Engineer: The site on this rhodanese domain-containing protein from an unclassified Pedobacter is rich in acidic side chains, with hydrophobic and basic ones among them. How does an antibody Fv satisfy such a mixture?

The target: MGEADITEIGGEELSVLMESSATLVVDVRELSELPKLNPKVIRQVPMSKFNTYLQTDIPQKNIVLLCQHGIRSVTAAEALNDKYGNTKNIYSLKGGIAKWQNYLKEVQR

The starting Fv: VH: EVQLQQSGTVLARPGTSVKMSCKASGYDVTRKSIHWVKQRPGQGLEWIGSIRGSSGSTNYKQKFKGKAKLTAVTSASTAYMEVNSLTNEDSAVYYCTRNDKLVPFAYWGQGTLVTVSA VL: DIQMTQTTSSLSASLGDRVTIGCRASQDISDDLNWYQQKPDGAVRLLIYYADQLQSGVPSRFSGSGSGTHFSLTISNLEQEDIGTYFCHQTFSHPRTFGSGTKLEIK

Computed backbone of the complex, before any changes:
Amino acid sequence: MGEADITEIGGEELSVLMESSATLVVDVRELSELPKLNPKVIRQVPMSKFNTYLQTDIPQKNIVLLCQHGIRSVTAAEALNDKYGNTKNIYSLKGGIAKWQNYLKEVQR
Amino acid sequence: EVQLQQSGTVLARPGTSVKMSCKASGYDVTRKSIHWVKQRPGQGLEWIGSIRGSSGSTNYKQKFKGKAKLTAVTSASTAYMEVNSLTNEDSAVYYCTRNDKLVPFAYWGQGTLVTVSA
Amino acid sequence: DIQMTQTTSSLSASLGDRVTIGCRASQDISDDLNWYQQKPDGAVRLLIYYADQLQSGVPSRFSGSGSGTHFSLTISNLEQEDIGTYFCHQTFSHPRTFGSGTKLEIK
């Protein structure tokens, strides 16, 4: 039996996923990076602290990772996929905040 | 411990293709992306692209789309890169590399030298 | 594409010296900067990741610093085995790009 792979998604798919309470969105940028996102909606776990986060239990079924351009977030998503494989759906926002700012403004409201 | 073993030196004619391999060994070999890096003689390093072994999903730097083809055989823990329509500009050492969890490009293969000459 | 500039292409130093190699990014890349050593035989290894994190198994005489656009790699107490070419590498934005390298020789 094969294991699930991560899925790279766009802002439209992100908006749909965020309608569900089963979705956690994680920003892996460092705290000093701009633009700031709403921490009540998008959890920030910097790459520099992400290894510790990997040791915790994440209850949500869907996990979406994002960063500025969608490179770091793929790395984080692959690490989570190693842990959760076929038990969770792991996504990365392709193109990151830079590509999807308007959708990110909407979903944070 | 992950080790990446690459195929041997290739002497090729212009206009032909070469397919080189990168075999991963160790406990965590099939679920990670394998990245490929080019280095022309006396030059710096240039990222070519990556493949996720489990899904076969690829990502390429624009200049290498259509020039390089990345594939993987997960049951053999081996990634492949084929470079087509060879010219002198393709003469280079080609490395495979992969992350160790969150640590970028922690493991490197020894490189495959490709020499294209008439 | 983000250009990574290493203005010093080659550097000659004596055993025991403290050597600093610089790297500049064409735009802010946060801390997403790595350093690699390429030995004369072509072997490549990671030294520093995320600007200042020492990779497991790398001697502590190697250190990294910087953030944003200006970064440096420092080798204290230079040893013969440190001969090689040093590359910086950004993984902040696609496509991933490397600096042109700084060749280190022992005189």

Analyst: Binder residues are marked heavy or light, and the rest are the target's; numbering is sequential along each chain. All structures and binding effects are computed, not measured, and may be mistaken.

Engineer: With the starting Fv as the template, does heavy S55G reduce predicted affinity?

Analyst: No, it leaves it about as is. Heavy Ser55 hydrogen-bonds to Asp5; glycine gives that up, but heavy Arg52 now packs against Asp5, perhaps compensating. The template stays.

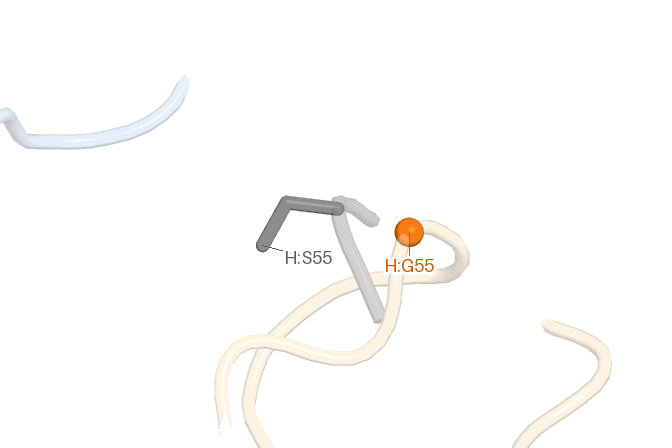
Heavy S55G, with no target residue near enough to draw; close-ups show old side chains gray, new ones orange and target residues blue. Throughout, dashed lines are the polar contacts of just the one model drawn; the text follows the consensus of the predictions, so the two can differ.

Engineer: Good or bad for predicted binding: heavy R52V?

Analyst: Very bad. Heavy Arg52, in CDR-H2, forms salt bridges with Asp5, Glu8 and Glu78 and lies against Ile6. With valine, no reliable pose emerges. A short, neutral side chain presumably cannot serve this acidic cluster.

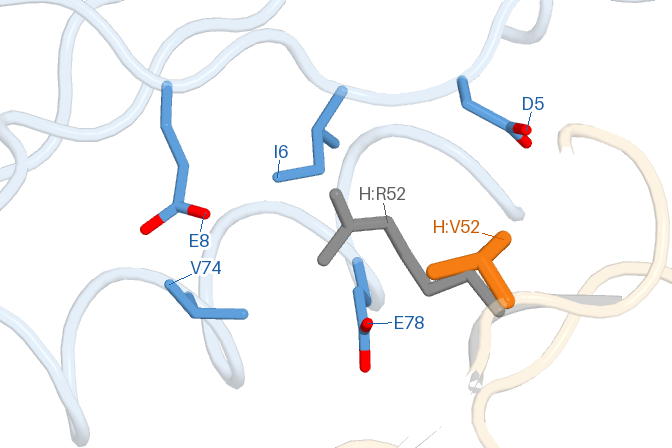
Heavy R52V with Asp5, Ile6, Glu8 and Glu78.

Engineer: Is heavy S55N/light Y50A expected to outperform the template?

Analyst: No, it underperforms badly, and its placement is uncertain. Alanine removes the light Tyr50 ring that rests on Met47. Since heavy Ser55 seems dispensable, I suspect the lost ring, though neither edit is isolated.

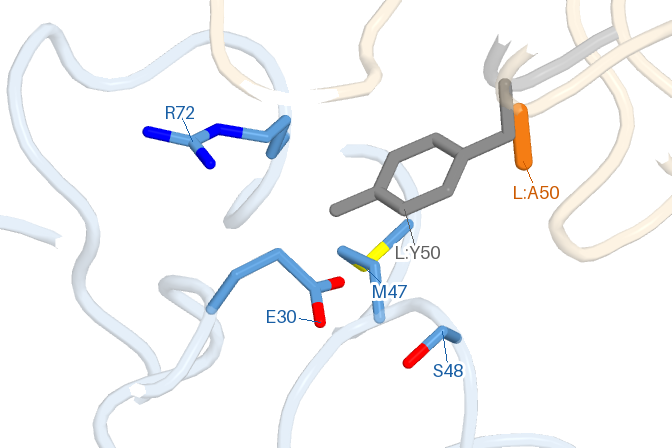
Light Y50A with Glu30, Met47, Ser48 and Arg72.

Engineer: Compare heavy S55K/light H94R with the template: which is predicted to bind more tightly?

Analyst: The template, by far. Heavy Ser55 meets Asp5 and light His94 packs against Ile71, but the variant has no trustworthy pose to show what replaces them. Either new positive charge could be responsible.

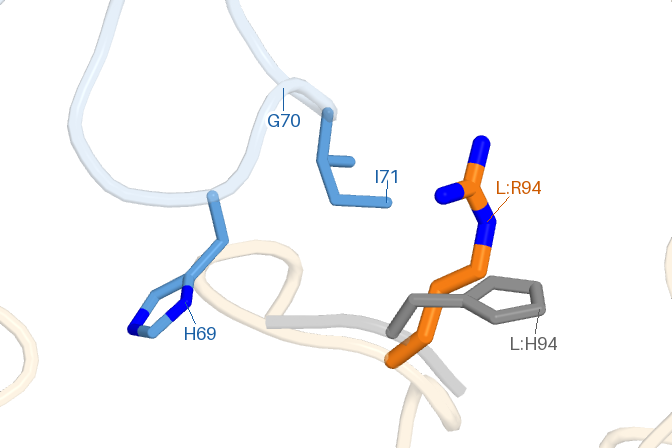
Light H94R with His69, Gly70 and Ile71.

Engineer: Briefly: heavy S55K/light F92Y and predicted binding?

Analyst: It improves, making this the template. Heavy Lys55 only grazes Asp5, Ile6 and Thr7, while light Tyr92 keeps phenylalanine's packing on Gln68, His69 and Arg72. These contacts don't explain the gain. Still, the lysine is tolerated here, pointing to light Arg94, beside hydrophobic Ile71, as the previous step's problem.

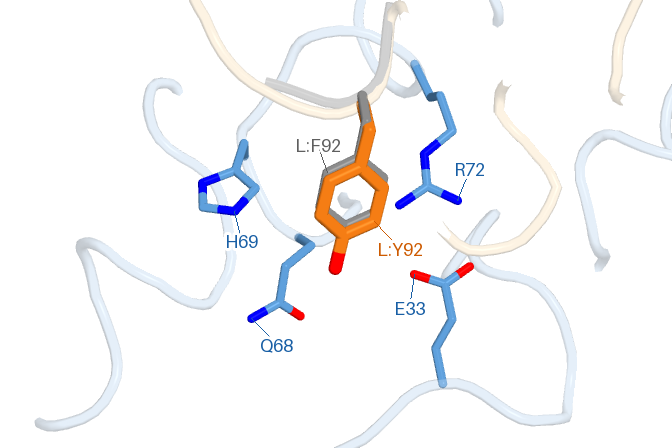
Light F92Y with Glu33, Gln68, His69 and Arg72.

Engineer: Does heavy K32R/light D32A disrupt the modelled association?

Analyst: No, it promotes it, and both edits join the template. Heavy Arg32 preserves lysine's salt bridge to Asp82. Light Ala32 surrenders aspartate's bridge to Arg72 and hardly reaches it. Shedding an acid near an acidic surface may pay, but the edits' shares are unknown.

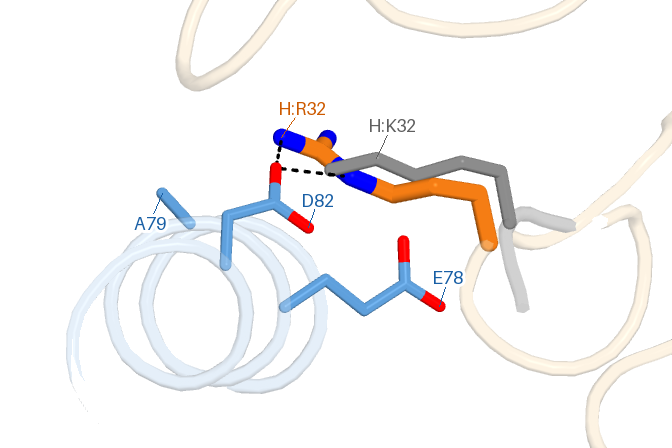
Heavy K32R with Glu78, Ala79 and Asp82.

Engineer: Does light H94Y reduce predicted affinity?

Analyst: Yes, it reduces it. Light His94 only brushes Ile71 in this template, and tyrosine packs against it. The added contact leaves the decline unexplained, and histidine stays.

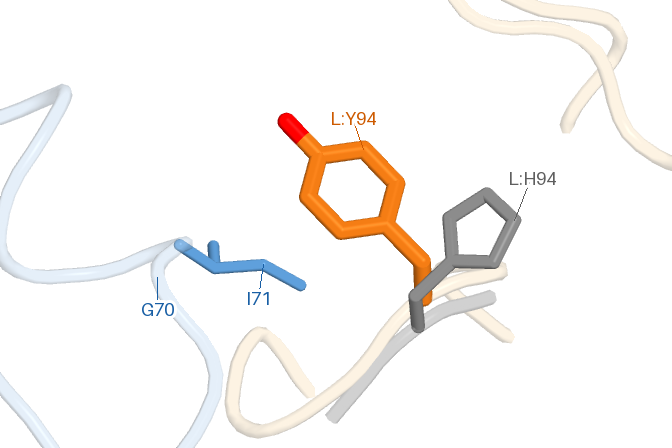
Light H94Y with Gly70 and Ile71.

Engineer: Is light D31L predicted to be good or bad for binding?

Analyst: Good, and it is carried forward. Light Asp31, in CDR-L1, sits against Glu30, acid beside acid. Leucine keeps the packing without the charge, so relieved repulsion is the likely reason. Light Tyr50 also gains packing and a hydrogen bond with Glu30, although heavy Leu102 leaves Ala76.

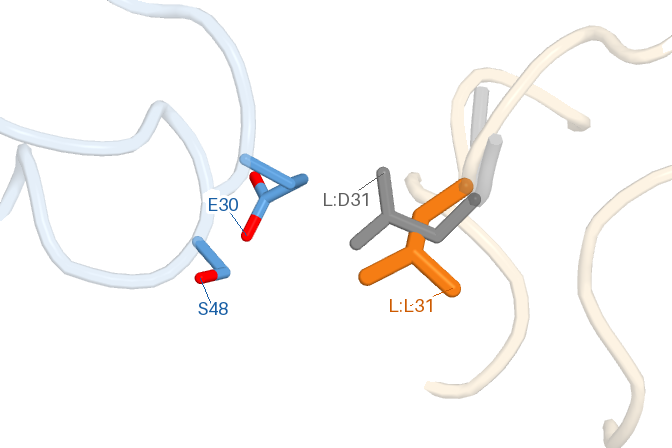
Light D31L with Glu30 and Ser48.

Engineer: Does heavy R31L/light S30T outperform the template in predicted binding?

Analyst: No, they perform alike, so the template stands. Heavy Leu31 loses arginine's hydrogen bond to the Asn81 backbone. Light Thr30 still packs on Glu33 but hydrogen-bonds to Arg72, where serine bonded to Glu33. Heavy Arg52 trades its Glu8 bridge for Glu78. The exchanges may cancel.

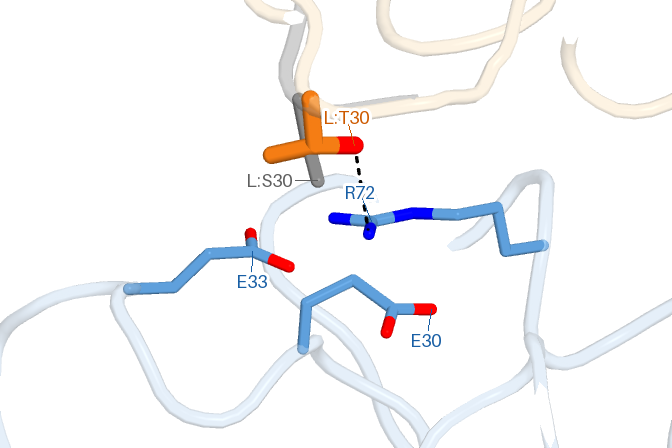
Light S30T with Glu30, Glu33 and Arg72.

Engineer: Which should bind more tightly by prediction, heavy R31K or the template?

Analyst: Neither; they look equivalent. Lysine hydrogen-bonds to the backbone of Glu3, where arginine reaches that of Asn81. This CDR-H1 position seems permissive, and arginine remains.

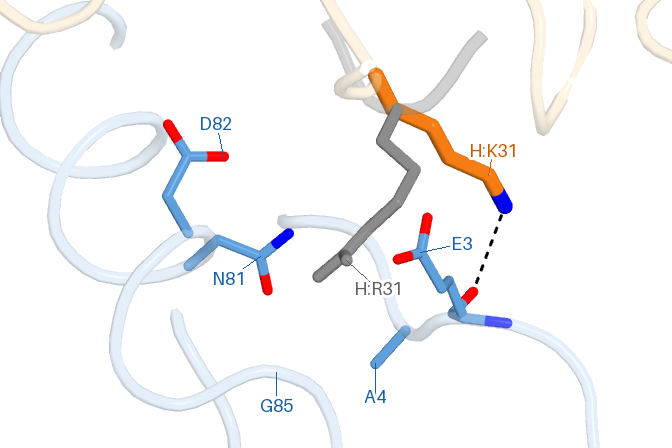
Heavy R31K with Glu3, Ala4, Asn81 and Asp82.

Engineer: What about heavy S33R/light R96W and predicted binding?

Analyst: The pair impairs it severely. Heavy Arg33 turns serine's hydrogen bond with Glu78 into a salt bridge, and light Trp96 packs on Ile71 as arginine did. But heavy Arg52 loses Ile6 and Glu8, and light Tyr92 loses Gln68. The added bulk may displace neighbours.

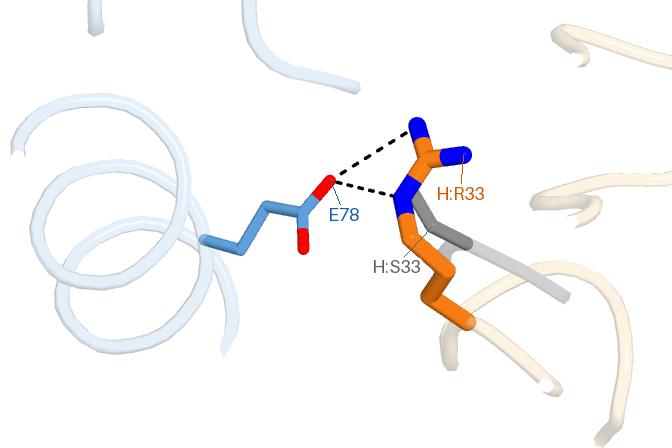
Heavy S33R with Glu78.

Engineer: Is heavy R52K/light S30N expected to disrupt association?

Analyst: Yes, association is weakened. Heavy Lys52 bridges Asp5 and Glu78, but lacks arginine's Glu8 bridge and its packing on Ile6 and Glu78. Light Asn30 hydrogen-bonds to the target's Ser32 instead of Glu33. Arginine's broad, flat tip may matter beyond its charge, though either edit could contribute.

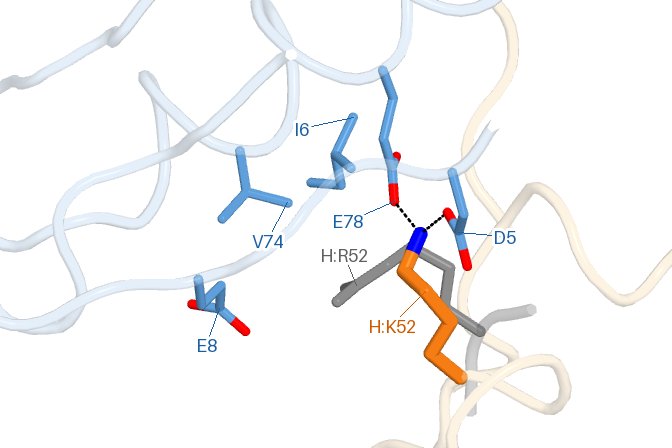
Heavy R52K with Asp5, Ile6, Glu8 and Glu78.

Engineer: Does light Y50E/S93N lower the computed affinity?

Analyst: No, it stays about level, and neither edit is kept. Light Glu50 retains Ser48 but loses tyrosine's contact with Met47 and its bond to Glu30, now a like charge nearby. Light Asn93 adds a hydrogen bond to serine's packing on His69, possibly offsetting that. So the ring is not indispensable here.

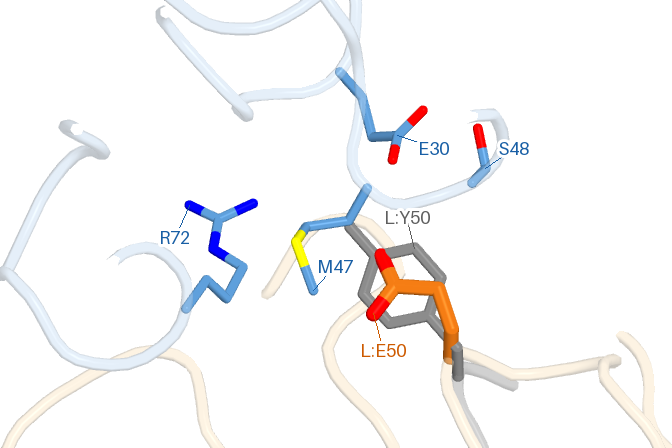
Light Y50E with Glu30, Met47, Ser48 and Arg72.

Engineer: Good or bad for modelled binding: light T91Y/R96L?

Analyst: Good, and this becomes the template. In CDR-L3, light Thr91 scarcely meets Ile71 and Arg72, whereas tyrosine packs on Arg72, as aromatic rings often do. Light Leu96 withdraws from Ile71 and removes a positive charge. Heavy Ser57 and heavy Asn99 gain hydrogen bonds to Glu8 and Thr75 respectively, while heavy Arg52 swaps Glu8 for Glu78. The credit belongs to the pair.

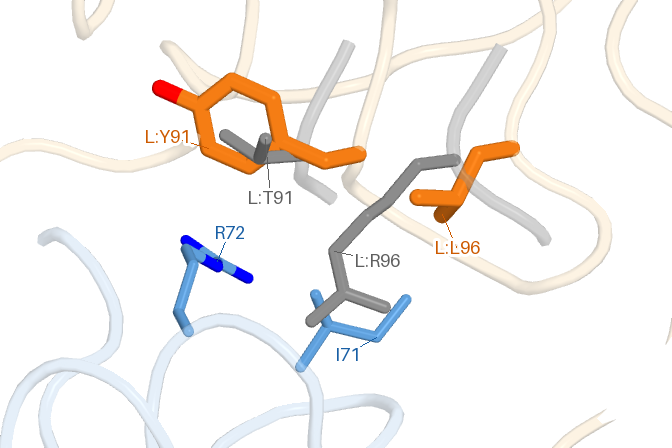
Light T91Y/R96L with Ile71 and Arg72.

Engineer: Is heavy S33P/light S93D predicted to outperform the template?

Analyst: No, they are comparable, and the template holds. Proline lacks an amide hydrogen, consistent with losing heavy Ser33's backbone bond to Glu78. Light Asp93 adds a hydrogen bond to His69, perhaps balancing the loss.

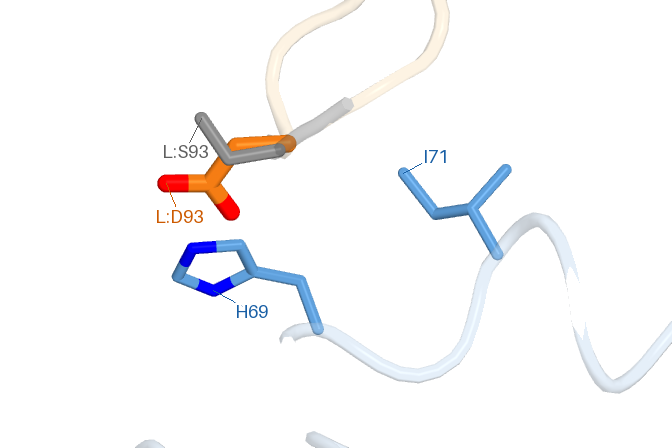
Light S93D with His69 and Ile71.

Engineer: Set light S93D/H94Y against the template: which is the tighter predicted binder?

Analyst: Neither. Light Asp93 again bonds to His69, light Tyr94 packs on Ile71 as histidine now does, and heavy Asn99 loses its bond to Thr75. This tyrosine's earlier cost may be offset by the aspartate or eased by the newer template.

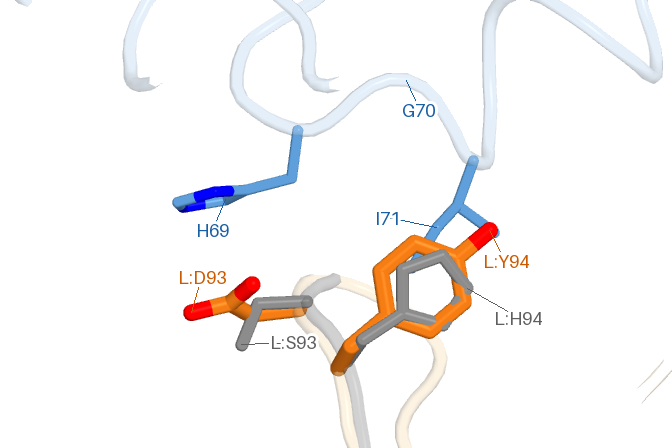
Light S93D/H94Y with His69, Gly70 and Ile71.

Engineer: Which design comes out best overall?

Analyst: The one carrying heavy K32R/S55K and light D31L/D32A/T91Y/F92Y/R96L. It is predicted to bind far better than the start, with a confidently modelled interface.

Its sequence: VH: EVQLQQSGTVLARPGTSVKMSCKASGYDVTRRSIHWVKQRPGQGLEWIGSIRGSKGSTNYKQKFKGKAKLTAVTSASTAYMEVNSLTNEDSAVYYCTRNDKLVPFAYWGQGTLVTVSA VL: DIQMTQTTSSLSASLGDRVTIGCRASQDISLALNWYQQKPDGAVRLLIYYADQLQSGVPSRFSGSGSGTHFSLTISNLEQEDIGTYFCHQYYSHPLTFGSGTKLEIK

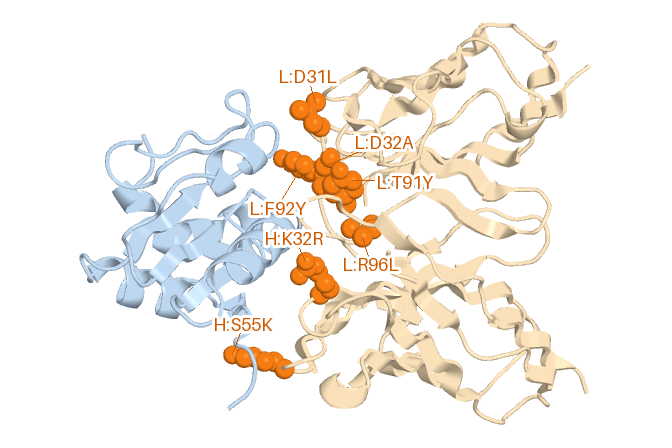
The final complex, target pale blue and binder pale orange, with changed side chains as orange spheres.

Engineer: What does this target want from a binder?

Analyst: The predictions favor positive heavy-chain residues facing its acids: above all heavy Arg52 at Asp5 and Glu78, with heavy Arg32 at Asp82. Heavy Leu102, never varied, supplies hydrophobic packing on Phe50, Leu54 and Ala79. On the light chain they favor neutral side chains: leucine at 31 against Glu30, and tyrosines at 50, 91 and 92 around Arg72. Heavy 31 and 55 and light 93 appear tolerant.

They argue against shortening heavy Arg52, placing an acid at light 31 or, less certainly, putting arginine at light 94 or enlarging heavy 33 and light 96 together. An extra salt bridge or packing contact alone does not ensure better predicted binding.